# A nanobody against a ketosteroid isomerase-like protein

The target is a ketosteroid isomerase-like protein from Microbacterium. Its binding site combines an aromatic pocket, built from helices and strands, with a rim rich in charged residues.

Target sequence: MDDREKTDAAARAWVEKYVTAWRTNDPADIGALFTPDVEYRFEPWEEPIRGSEAITAEWIKRADDPGTYEFTWDVAGVDGSRAFIEAETRYDDGNHYRNMWVVDLADDGRARRFTEWWMKQRE

Starting nanobody: EVQLVESGGGLVQAGGSLRLFCAASGFTVSRASMAWLRQAPGKRREWVALIAYTGDTDYADSVKDRFTISRDNAKNTVSLQMNSLKPEDTAIYFCARERRPGPPLWGQGTQVTVSS

Here is the predicted structure of the unmutated complex.
């Protein structure tokens, strides 16, 4: 398996773990996604939330009830340890977002950097 | 149409109380994590109180023991009881639905003014 195939497989596994954590909202599942020193940006221009413990606390404050959203995704590309995920998120309030997730993976499959790019889909 | 509409703001003397209401349409409040935030003139919007979809609540240190967030599932509303109000509580108060991912859904806000 070449490096691109390894990164693609690691990214797919990571997104599936993210979706699981999103469904469970369990601190253990959330914390397992990230390295201890991760940087997480909810929007590309924001200062990151730093560290898996801080991210877990923020996640729990903003948690979604599992039945209130639909999420579809695919890996659009990889470069080195970085993956680009194209996605759509549809909420039960009618809001529809297009997402581009940019994730840098550590060797153990956890994210060391994650940036959400989202755009509200126009009607 | 999805909306969050705040009400109950106004002018109150220091030491007084107000109750803010947030009416939600287009989604079920009991299935959402809901928050109150506020923005004073010239300051950043700051988080005040939260009620998670689980029912768990949390508060900013500056309002603990004075403010209480609650929800009424039958009316599909969230409320903020504000007691022992201080002039520094003067702000526009916003109701929000928190989400992952994407930005919160915001209401338009309601003005609270606390006179000394």
């Amino acid at each position: 398996m070449d490096d691109r195939e390894k990164t693609d497989a690691a990214a797919r596994a990571w997104v599936e773990k993210y979706v699981t954590a999103w469904r469970t909202n369990d601190p253990a599942d959330i914390g397992a996604l990230f390295t201890p020193d991760v940087e997480y940006r909810f929007e590309p221009w924001e200062e990151p939330i730093r560290g898996s413990e801080a991210i877990t606390a923020e996640w729990i404050k903003r948690a979604d009830d599992p039945g209130t959203y639909e999420f579809t995704w695919d890996v659009a590309g990889v470069d080195g340890s970085r993956a680009f995920i194209e996605a759509e998120t549809r909420y039960d309030d009618g809001n529809h977002y297009r997402n581009m997730w940019v994730v840098d993976l550590a060797d153990d499959g956890r994210a060391r950097r994650f940036t959400e790019w989202w755009m509200k889909q126009r009607e | 149409e999805v909306q969050l509409v705040e009400s109950g703001g106004g002018l109150v003397q220091a030491g007084g109380s107000l109750r803010l209401f947030c009416a939600a349409s287009g989604f079920t409040v009991s299935r959402a994590s809901m928050a109150w935030l506020r923005q004073a003139p010239g300051k950043r919007r700051e988080w005040v109180a939260l009620i998670a979809y689980t029912g768990d609540t949390d508060y900013a240190d500056s309002v603990k023991d004075r403010f209480t967030i609650s929800r009424d599932n039958a009316k599909n509303t969230v409320s903020l009881q504000m007691n022992s109000l201080k002039p520094e509580d003067t702000a526009i108060y916003f109701c929000a639905r928190e989400r992952r991912p994407g930005p919160p859904l915001w209401g338009q806000g309601t003005q609270v003014t606390v006179s000394s």

Residues are numbered sequentially along each chain, not by an antibody scheme. All structures and binding outcomes here are computer predictions, not measurements.

Initially, the binder's CDR3 loop reaches into the pocket while CDR1 and CDR2 meet the rim. Each mutant is made from, and compared with, the best design so far, called the working design.

## S33->D

Here S33->D is examined, replacing a CDR1 serine that hydrogen-bonds to the backbone of target A63. Predicted binding is greatly diminished, and no reliable pose emerges. A carboxylate may suit this spot poorly because, unlike serine, it cannot donate a hydrogen bond to a backbone carbonyl.

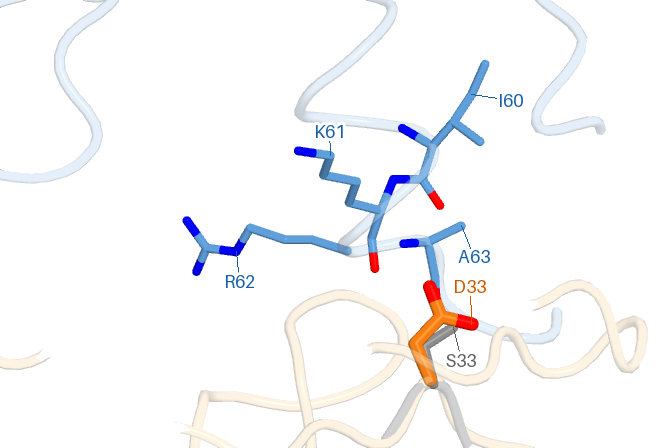
S33->D on the working design's pose near target I60, K61, R62 and A63, with the old side chain gray, the new one orange and target residues blue. Each close-up shows one of several predicted models, with close polar atoms joined by dashes; the text follows the consensus of the predictions, so the two can differ.

## S33->F, R99->Q and G102->R

Binder S33 bonds to target A63. In CDR3, R99 lies against target Y91, N95 and Y97, hydrogen-bonding to Y97 and forming a salt bridge with D93, while G102 grazes target E116 and W118.

Predicted target engagement is sharply reduced, leaving no dependable pose. Added bulk or the lost charge pair could be responsible, but the mutations cannot be separated.

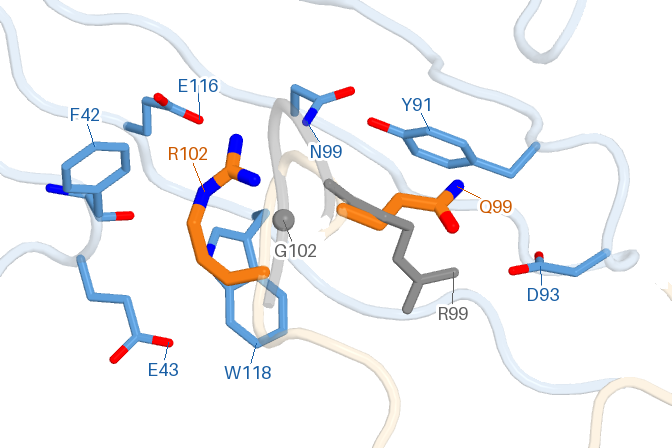
R99->Q and G102->R on the working design's pose, with target Y91, D93, E116 and W118.

## G26->Y, S33->N and R100->L

In CDR1, G26 skims target D92 and D93, and S33 bonds to target A63. In CDR3, R100 sits among target W22, F42, W59 and R62, with a hydrogen bond to Y40 and a salt bridge to E116.

The sequence containing these mutations is predicted to bind more tightly and becomes the working design. Binder Y26 remains peripheral, while N33 bonds to the backbone of target I60 and K61. Binder L100 retains backbone bonds to target W22 and D64, adds one to Y91, and packs against F42, W59 and R62. Leucine plausibly suits these aromatic surroundings, although no single mutation can be credited. Elsewhere, binder L50 loses contact with target K61, and binder E98 loses its salt bridge to target R62.

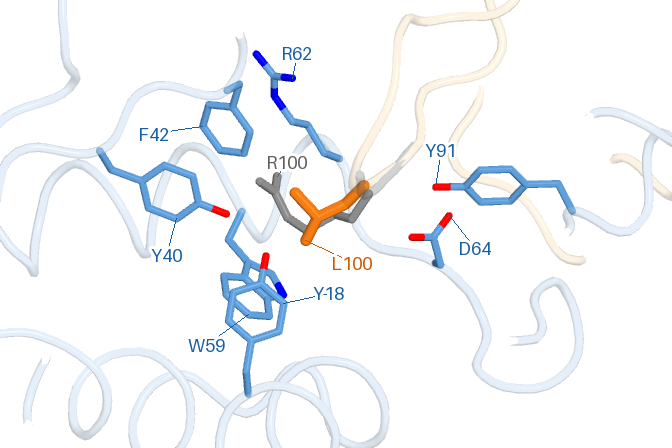
R100->L among target Y18, Y40, F42, W59 and R62.

## Y53->R, G102->Q and L105->W

In CDR2, Y53 hydrogen-bonds to target N25 and covers the loop from A63 to P66. In CDR3, G102 only brushes target R62, Y91 and W118, as L105 does D93 and N95.

For this mutant, the predicted strength of binding shrinks drastically, and no convincing pose is found. Either losing the tyrosine's flat face or crowding CDR3 might explain it.

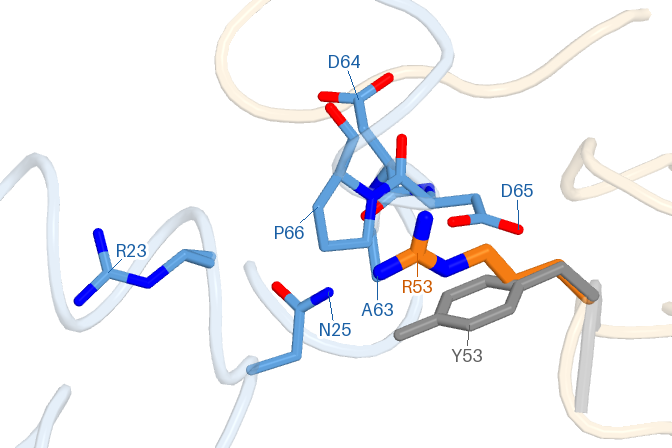
Y53->R on the working design's pose, beside target N25 and A63 to P66.

## Y53->R, L100->P and G102->R

Binder Y53 covers the same target loop, and G102 makes only glancing contact. Binder L100 bonds through its backbone to target W22, D64 and Y91.

Following these mutations, the modelled complex shows severely impaired binding and no trustworthy pose. Proline lacks a backbone NH and restricts loop shape, which could disrupt those bonds, but either arginine may also contribute.

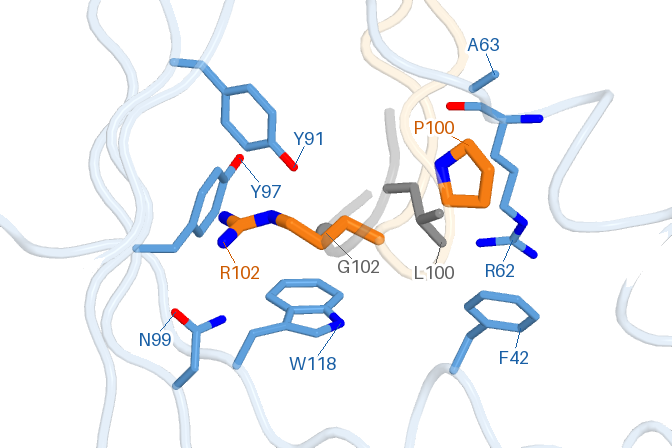
L100->P and G102->R on the working design's pose, with target F42, R62, Y91 and W118.

## E98->M

Here E98->M is examined, at a CDR3 position now only loosely in touch with target K61, R62 and D64. Predicted binding is greatly enhanced, and the mutation is carried forward.

Binder M98 packs against target K61 and R62, and binder W47 and L50 also come to rest on K61. Binder L100 gains target Y18 while giving up its packing on F42 and R62 and its bond to Y91. Lysine and arginine have long hydrocarbon stems, which methionine probably covers better than an unpaired glutamate does.

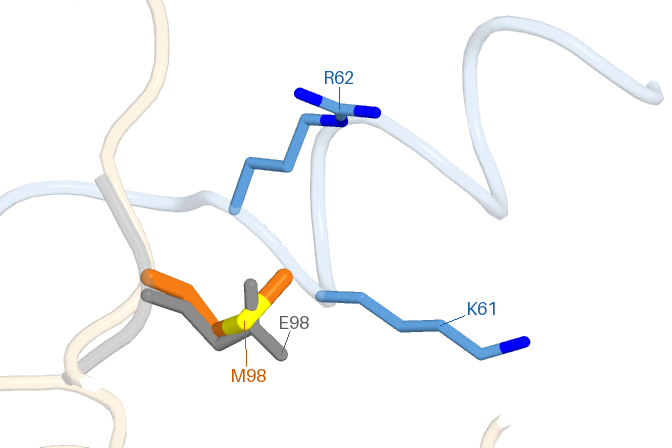
E98->M beside target K61 and R62.

## R31->S, Y53->K and R99->K

In CDR1, R31 pairs with target D65, bonds to the P66 backbone and leans on T68. Binder Y53 spans target N25 and A63 to P66, while binder R99 engages target Y91, D93 and Y97.

Predicted engagement falls far below that of the working design. Binder S31 makes no lasting contact, and K53 touches only target D65, forming a salt bridge. Binder K99 keeps target Y91 and Y97 and adds a backbone bond to R62, but loses D93. The new bonds apparently cannot offset the combined losses.

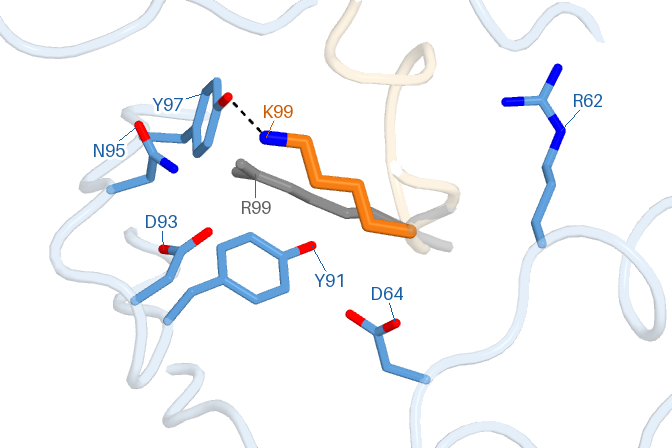
R99->K with target R62, Y91, D93 and Y97.

## L105->S

Binder L105, at the end of CDR3, lies at the fringe of target D93 and N95. The sequence containing L105->S is predicted to bind about as tightly, so the working design stays.

The serine is equally peripheral. Among other small shifts, binder V2 replaces Q3 against target D93, suggesting that this edge tolerates alternative arrangements.

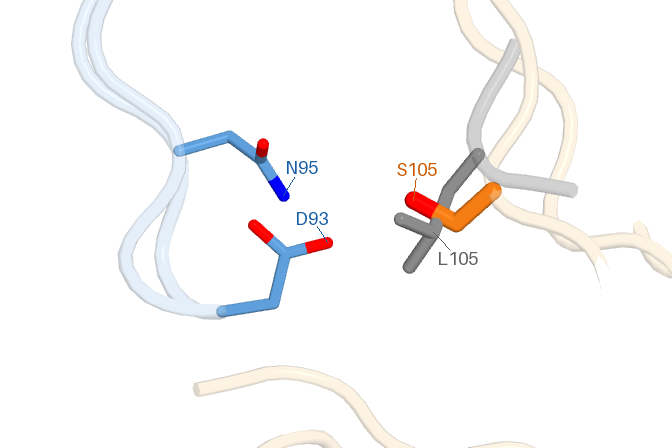
L105->S near target D93 and N95.

## P101->N

In CDR3, P101 rests against target W22 and W101, with a backbone bond to Y91. For the P101->N mutant, the predicted strength of binding grows, and it becomes the working design.

The asparagine preserves those contacts, packs against and hydrogen-bonds to target Y18, and adds a backbone bond to target N99. A compact, neutral amide seems well matched to the polar groups within this aromatic pocket.

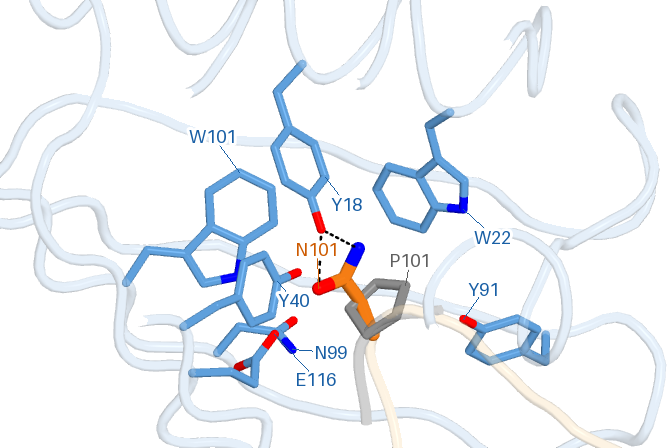
P101->N among target Y18, W22, Y91, N99 and W101.

## Y26->H

Binder Y26 in CDR1 hardly reaches target D92 and D93. Following Y26->H, the modelled complex shows essentially unchanged binding, and tyrosine is kept. Histidine makes similarly faint contact, so the choice of ring probably matters little.

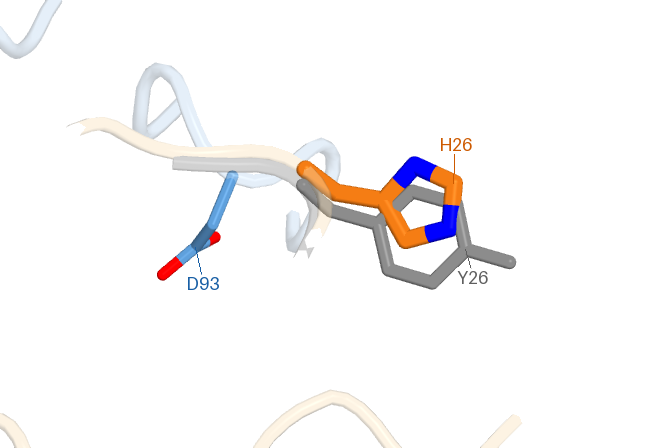
Y26->H near target D93.

## R31->L, Y53->K and R99->Y

Here the mutations replace binder R31, paired with target D65; binder Y53, spread over target A63 to P66; and binder R99, paired with target D93. Predicted binding is strongly diminished.

Binder L31 just grazes target D65, and K53 again trades broad coverage for a salt bridge to it. Binder Y99 packs on target Y91 and D93 and hydrogen-bonds to D93 and N95, but loses Y97 and the charge pair. Thinner coverage of the rim is a plausible cause, with each mutation's share unknown.

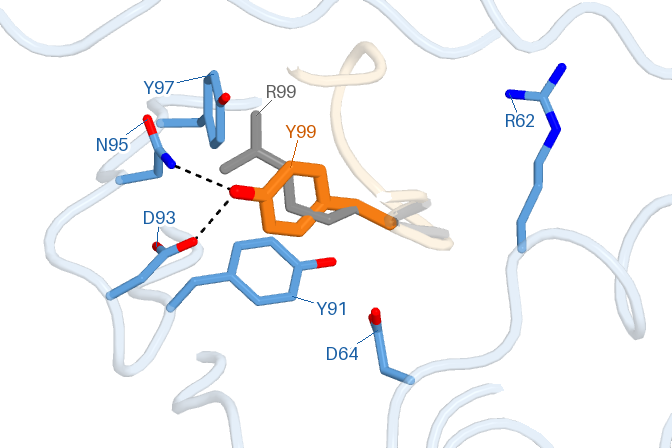
R99->Y with target Y91, D93, N95 and Y97.

## P103->G

In CDR3, P103 lies against target Y97 and W118. With P103->G, predicted engagement is comparable to that of the working design, which is retained. Glycine largely gives up this packing, so the contact appears to contribute little.

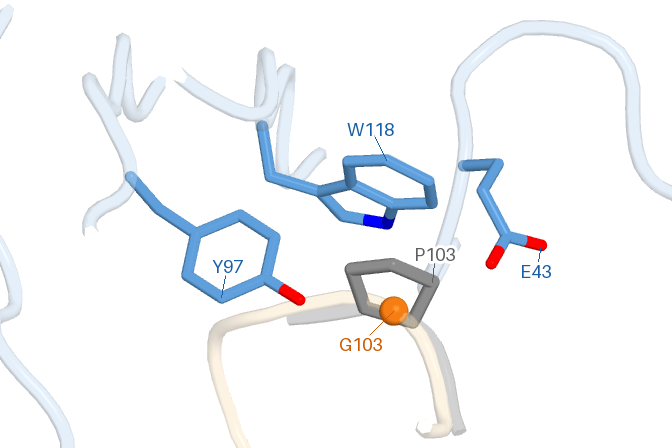
P103->G beside target Y97 and W118.

## M98->D

Binder M98 in CDR3 now packs against target R62. The sequence containing M98->D is predicted to bind more loosely and is set aside.

Aspartate scarcely reaches target K61, R62 or D64 and forms no salt bridge, though binder L105 gains contact with target D93. Together with the earlier glutamate, this suggests that nonpolar reach serves better here than negative charge.

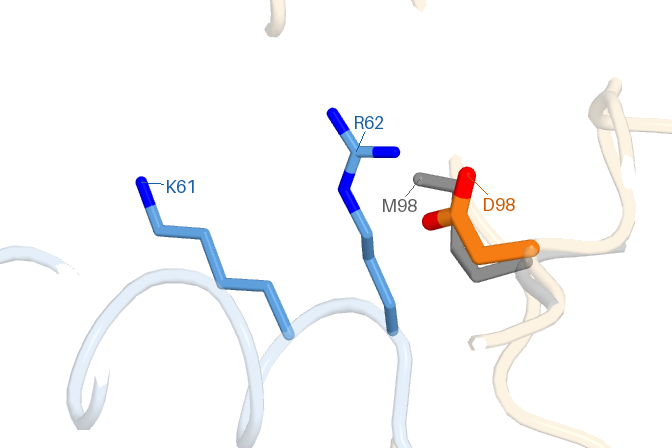
M98->D beside target K61 and R62.

## R31->K

Binder R31 in CDR1 engages target D65, P66 and T68. For the R31->K mutant, the predicted strength of binding persists, and arginine stays.

Lysine only brushes target D65 and T68, without the salt bridge or the bond to P66. Those interactions thus seem dispensable, at least while the positive charge remains.

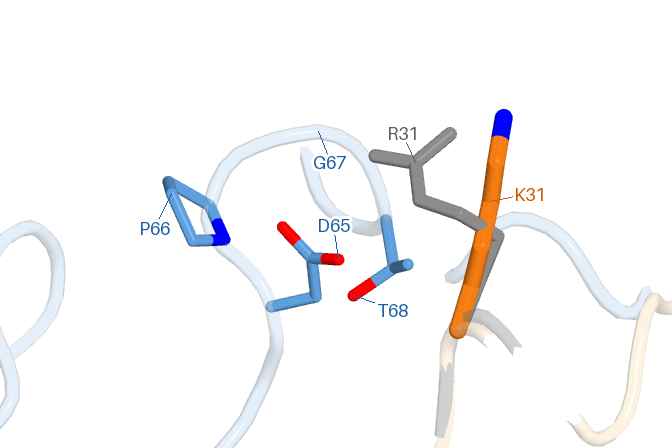
R31->K with target D65, P66, G67 and T68.

## N33->F, Y53->F and L100->Y

Binder N33 bonds to the backbone of target I60 and K61, and binder Y53 to target N25. Binder L100 nestles against target Y18, W22 and W59.

Following these mutations, predicted binding is heavily impaired, with no credible pose. The phenylalanines cannot form side-chain hydrogen bonds and tyrosine may crowd the pocket, but the main cause is unresolved.

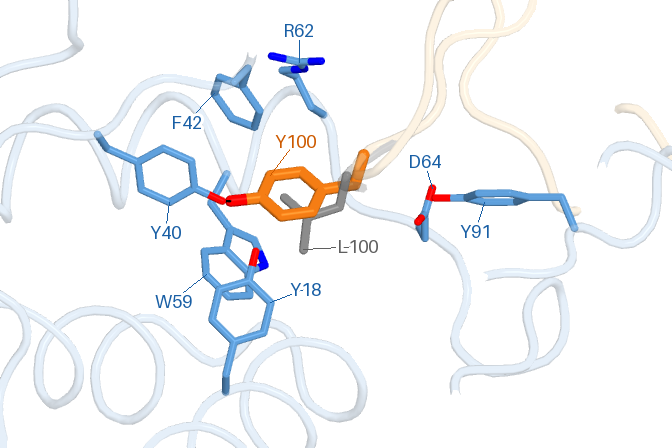
L100->Y on the working design's pose, among target Y18, Y40, F42 and W59.

## R99->K

Here R99->K is examined alone, changing the CDR3 residue that engages target Y91, D93 and Y97. Predicted binding is essentially unaffected, and the working design stands.

Lysine retains the D93 salt bridge, Y97 hydrogen bond and Y91 packing. The earlier loss with R31->S and Y53->K therefore probably owes more to those mutations, or to the combination.

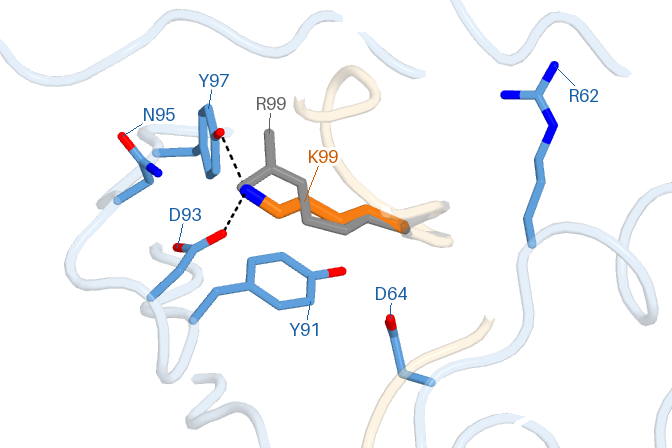
R99->K with target Y91, D93, N95 and Y97.

## L50->M, R97->P and N101->E

In CDR2, L50 touches target K61. In CDR3, R97 forms salt bridges with target D92 and D93, and N101 bonds to target Y18, Y91 and N99.

Predicted engagement is greatly reduced. Binder M50 keeps target K61, but P97 has no stable contact. Binder E101 still hydrogen-bonds in the pocket, yet places its charge near target E116. Binder R31 also loses its bond to target P66, and binder R99 its packing on target Y97. Lost salt bridges, altered loop shape and repulsion could all contribute.

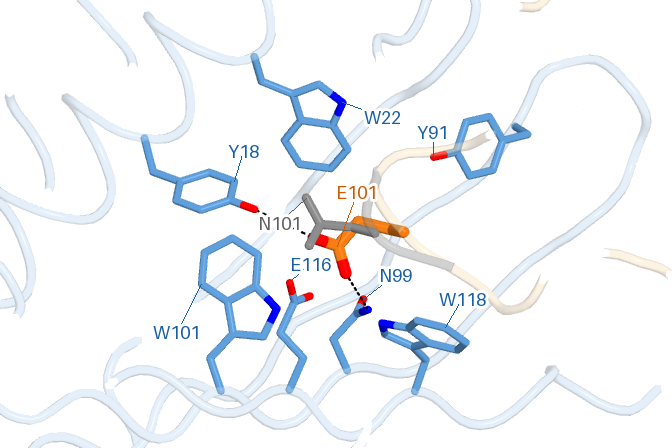
N101->E among target Y18, W22, N99 and E116.

## N101->W

Binder N101 hydrogen-bonds to target Y18 and, through its backbone, to target Y91 and N99. The sequence containing N101->W is predicted to bind more loosely and is not adopted.

Tryptophan packs widely, against target W22, T89, Y91, Y97, N99, E116 and W118, but those hydrogen bonds vanish. Satisfying the pocket's polar groups appears to matter more than filling it.

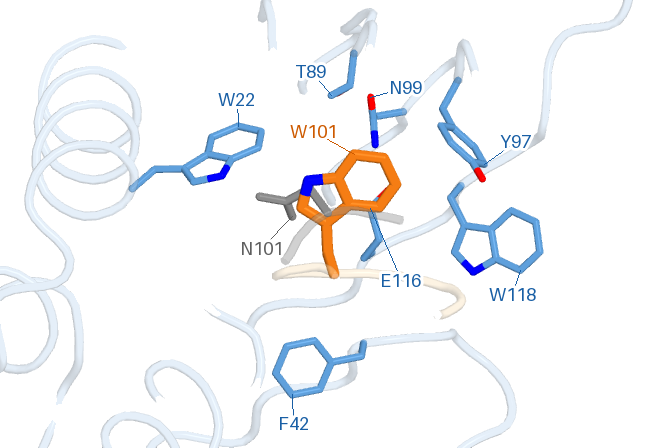
N101->W among target W22, T89, Y97, N99, E116 and W118.

## What the target asks of a binder

The best design overall carries G26->Y, S33->N, E98->M, R100->L and P101->N. It is predicted to bind far better than the starting nanobody, with a confidently modelled interface.

Final sequence: EVQLVESGGGLVQAGGSLRLFCAASYFTVSRANMAWLRQAPGKRREWVALIAYTGDTDYADSVKDRFTISRDNAKNTVSLQMNSLKPEDTAIYFCARMRLNGPPLWGQGTQVTVSS

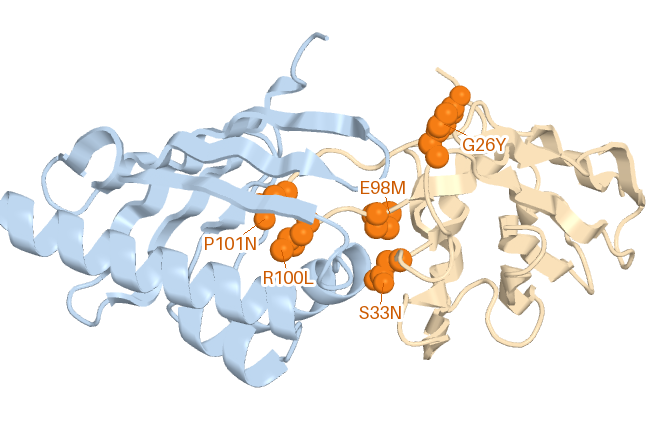
The final complex, with the target pale blue, the binder pale orange and side chains that differ from the start as orange spheres.

Binder positions 97 to 101 form the heart of the interface. The predictions most clearly favor a long nonpolar side chain at 98, against target R62, and a small neutral amide at 101, bonding to target Y18. Leucine fits at 100 among target Y18, W22 and W59, although it was never tested alone. Positive residues at 97 and 99 complement target D92 and D93, with either arginine or lysine serving at 99.

Along the rim, the predictions are consistent with a small hydrogen-bond donor at binder position 33 and tyrosine at 53, though 53 changed only alongside other positions. Binder positions 26, 31, 103 and 105 tolerate the single substitutions tried.

The predictions disfavor aspartate at binder position 33, acidic residues at 98 and tryptophan at 101. Proline at 97 or 100, tyrosine at 100, glutamate at 101, phenylalanine at 33 and larger residues at 102 also warrant caution, though they appear only in combined mutants.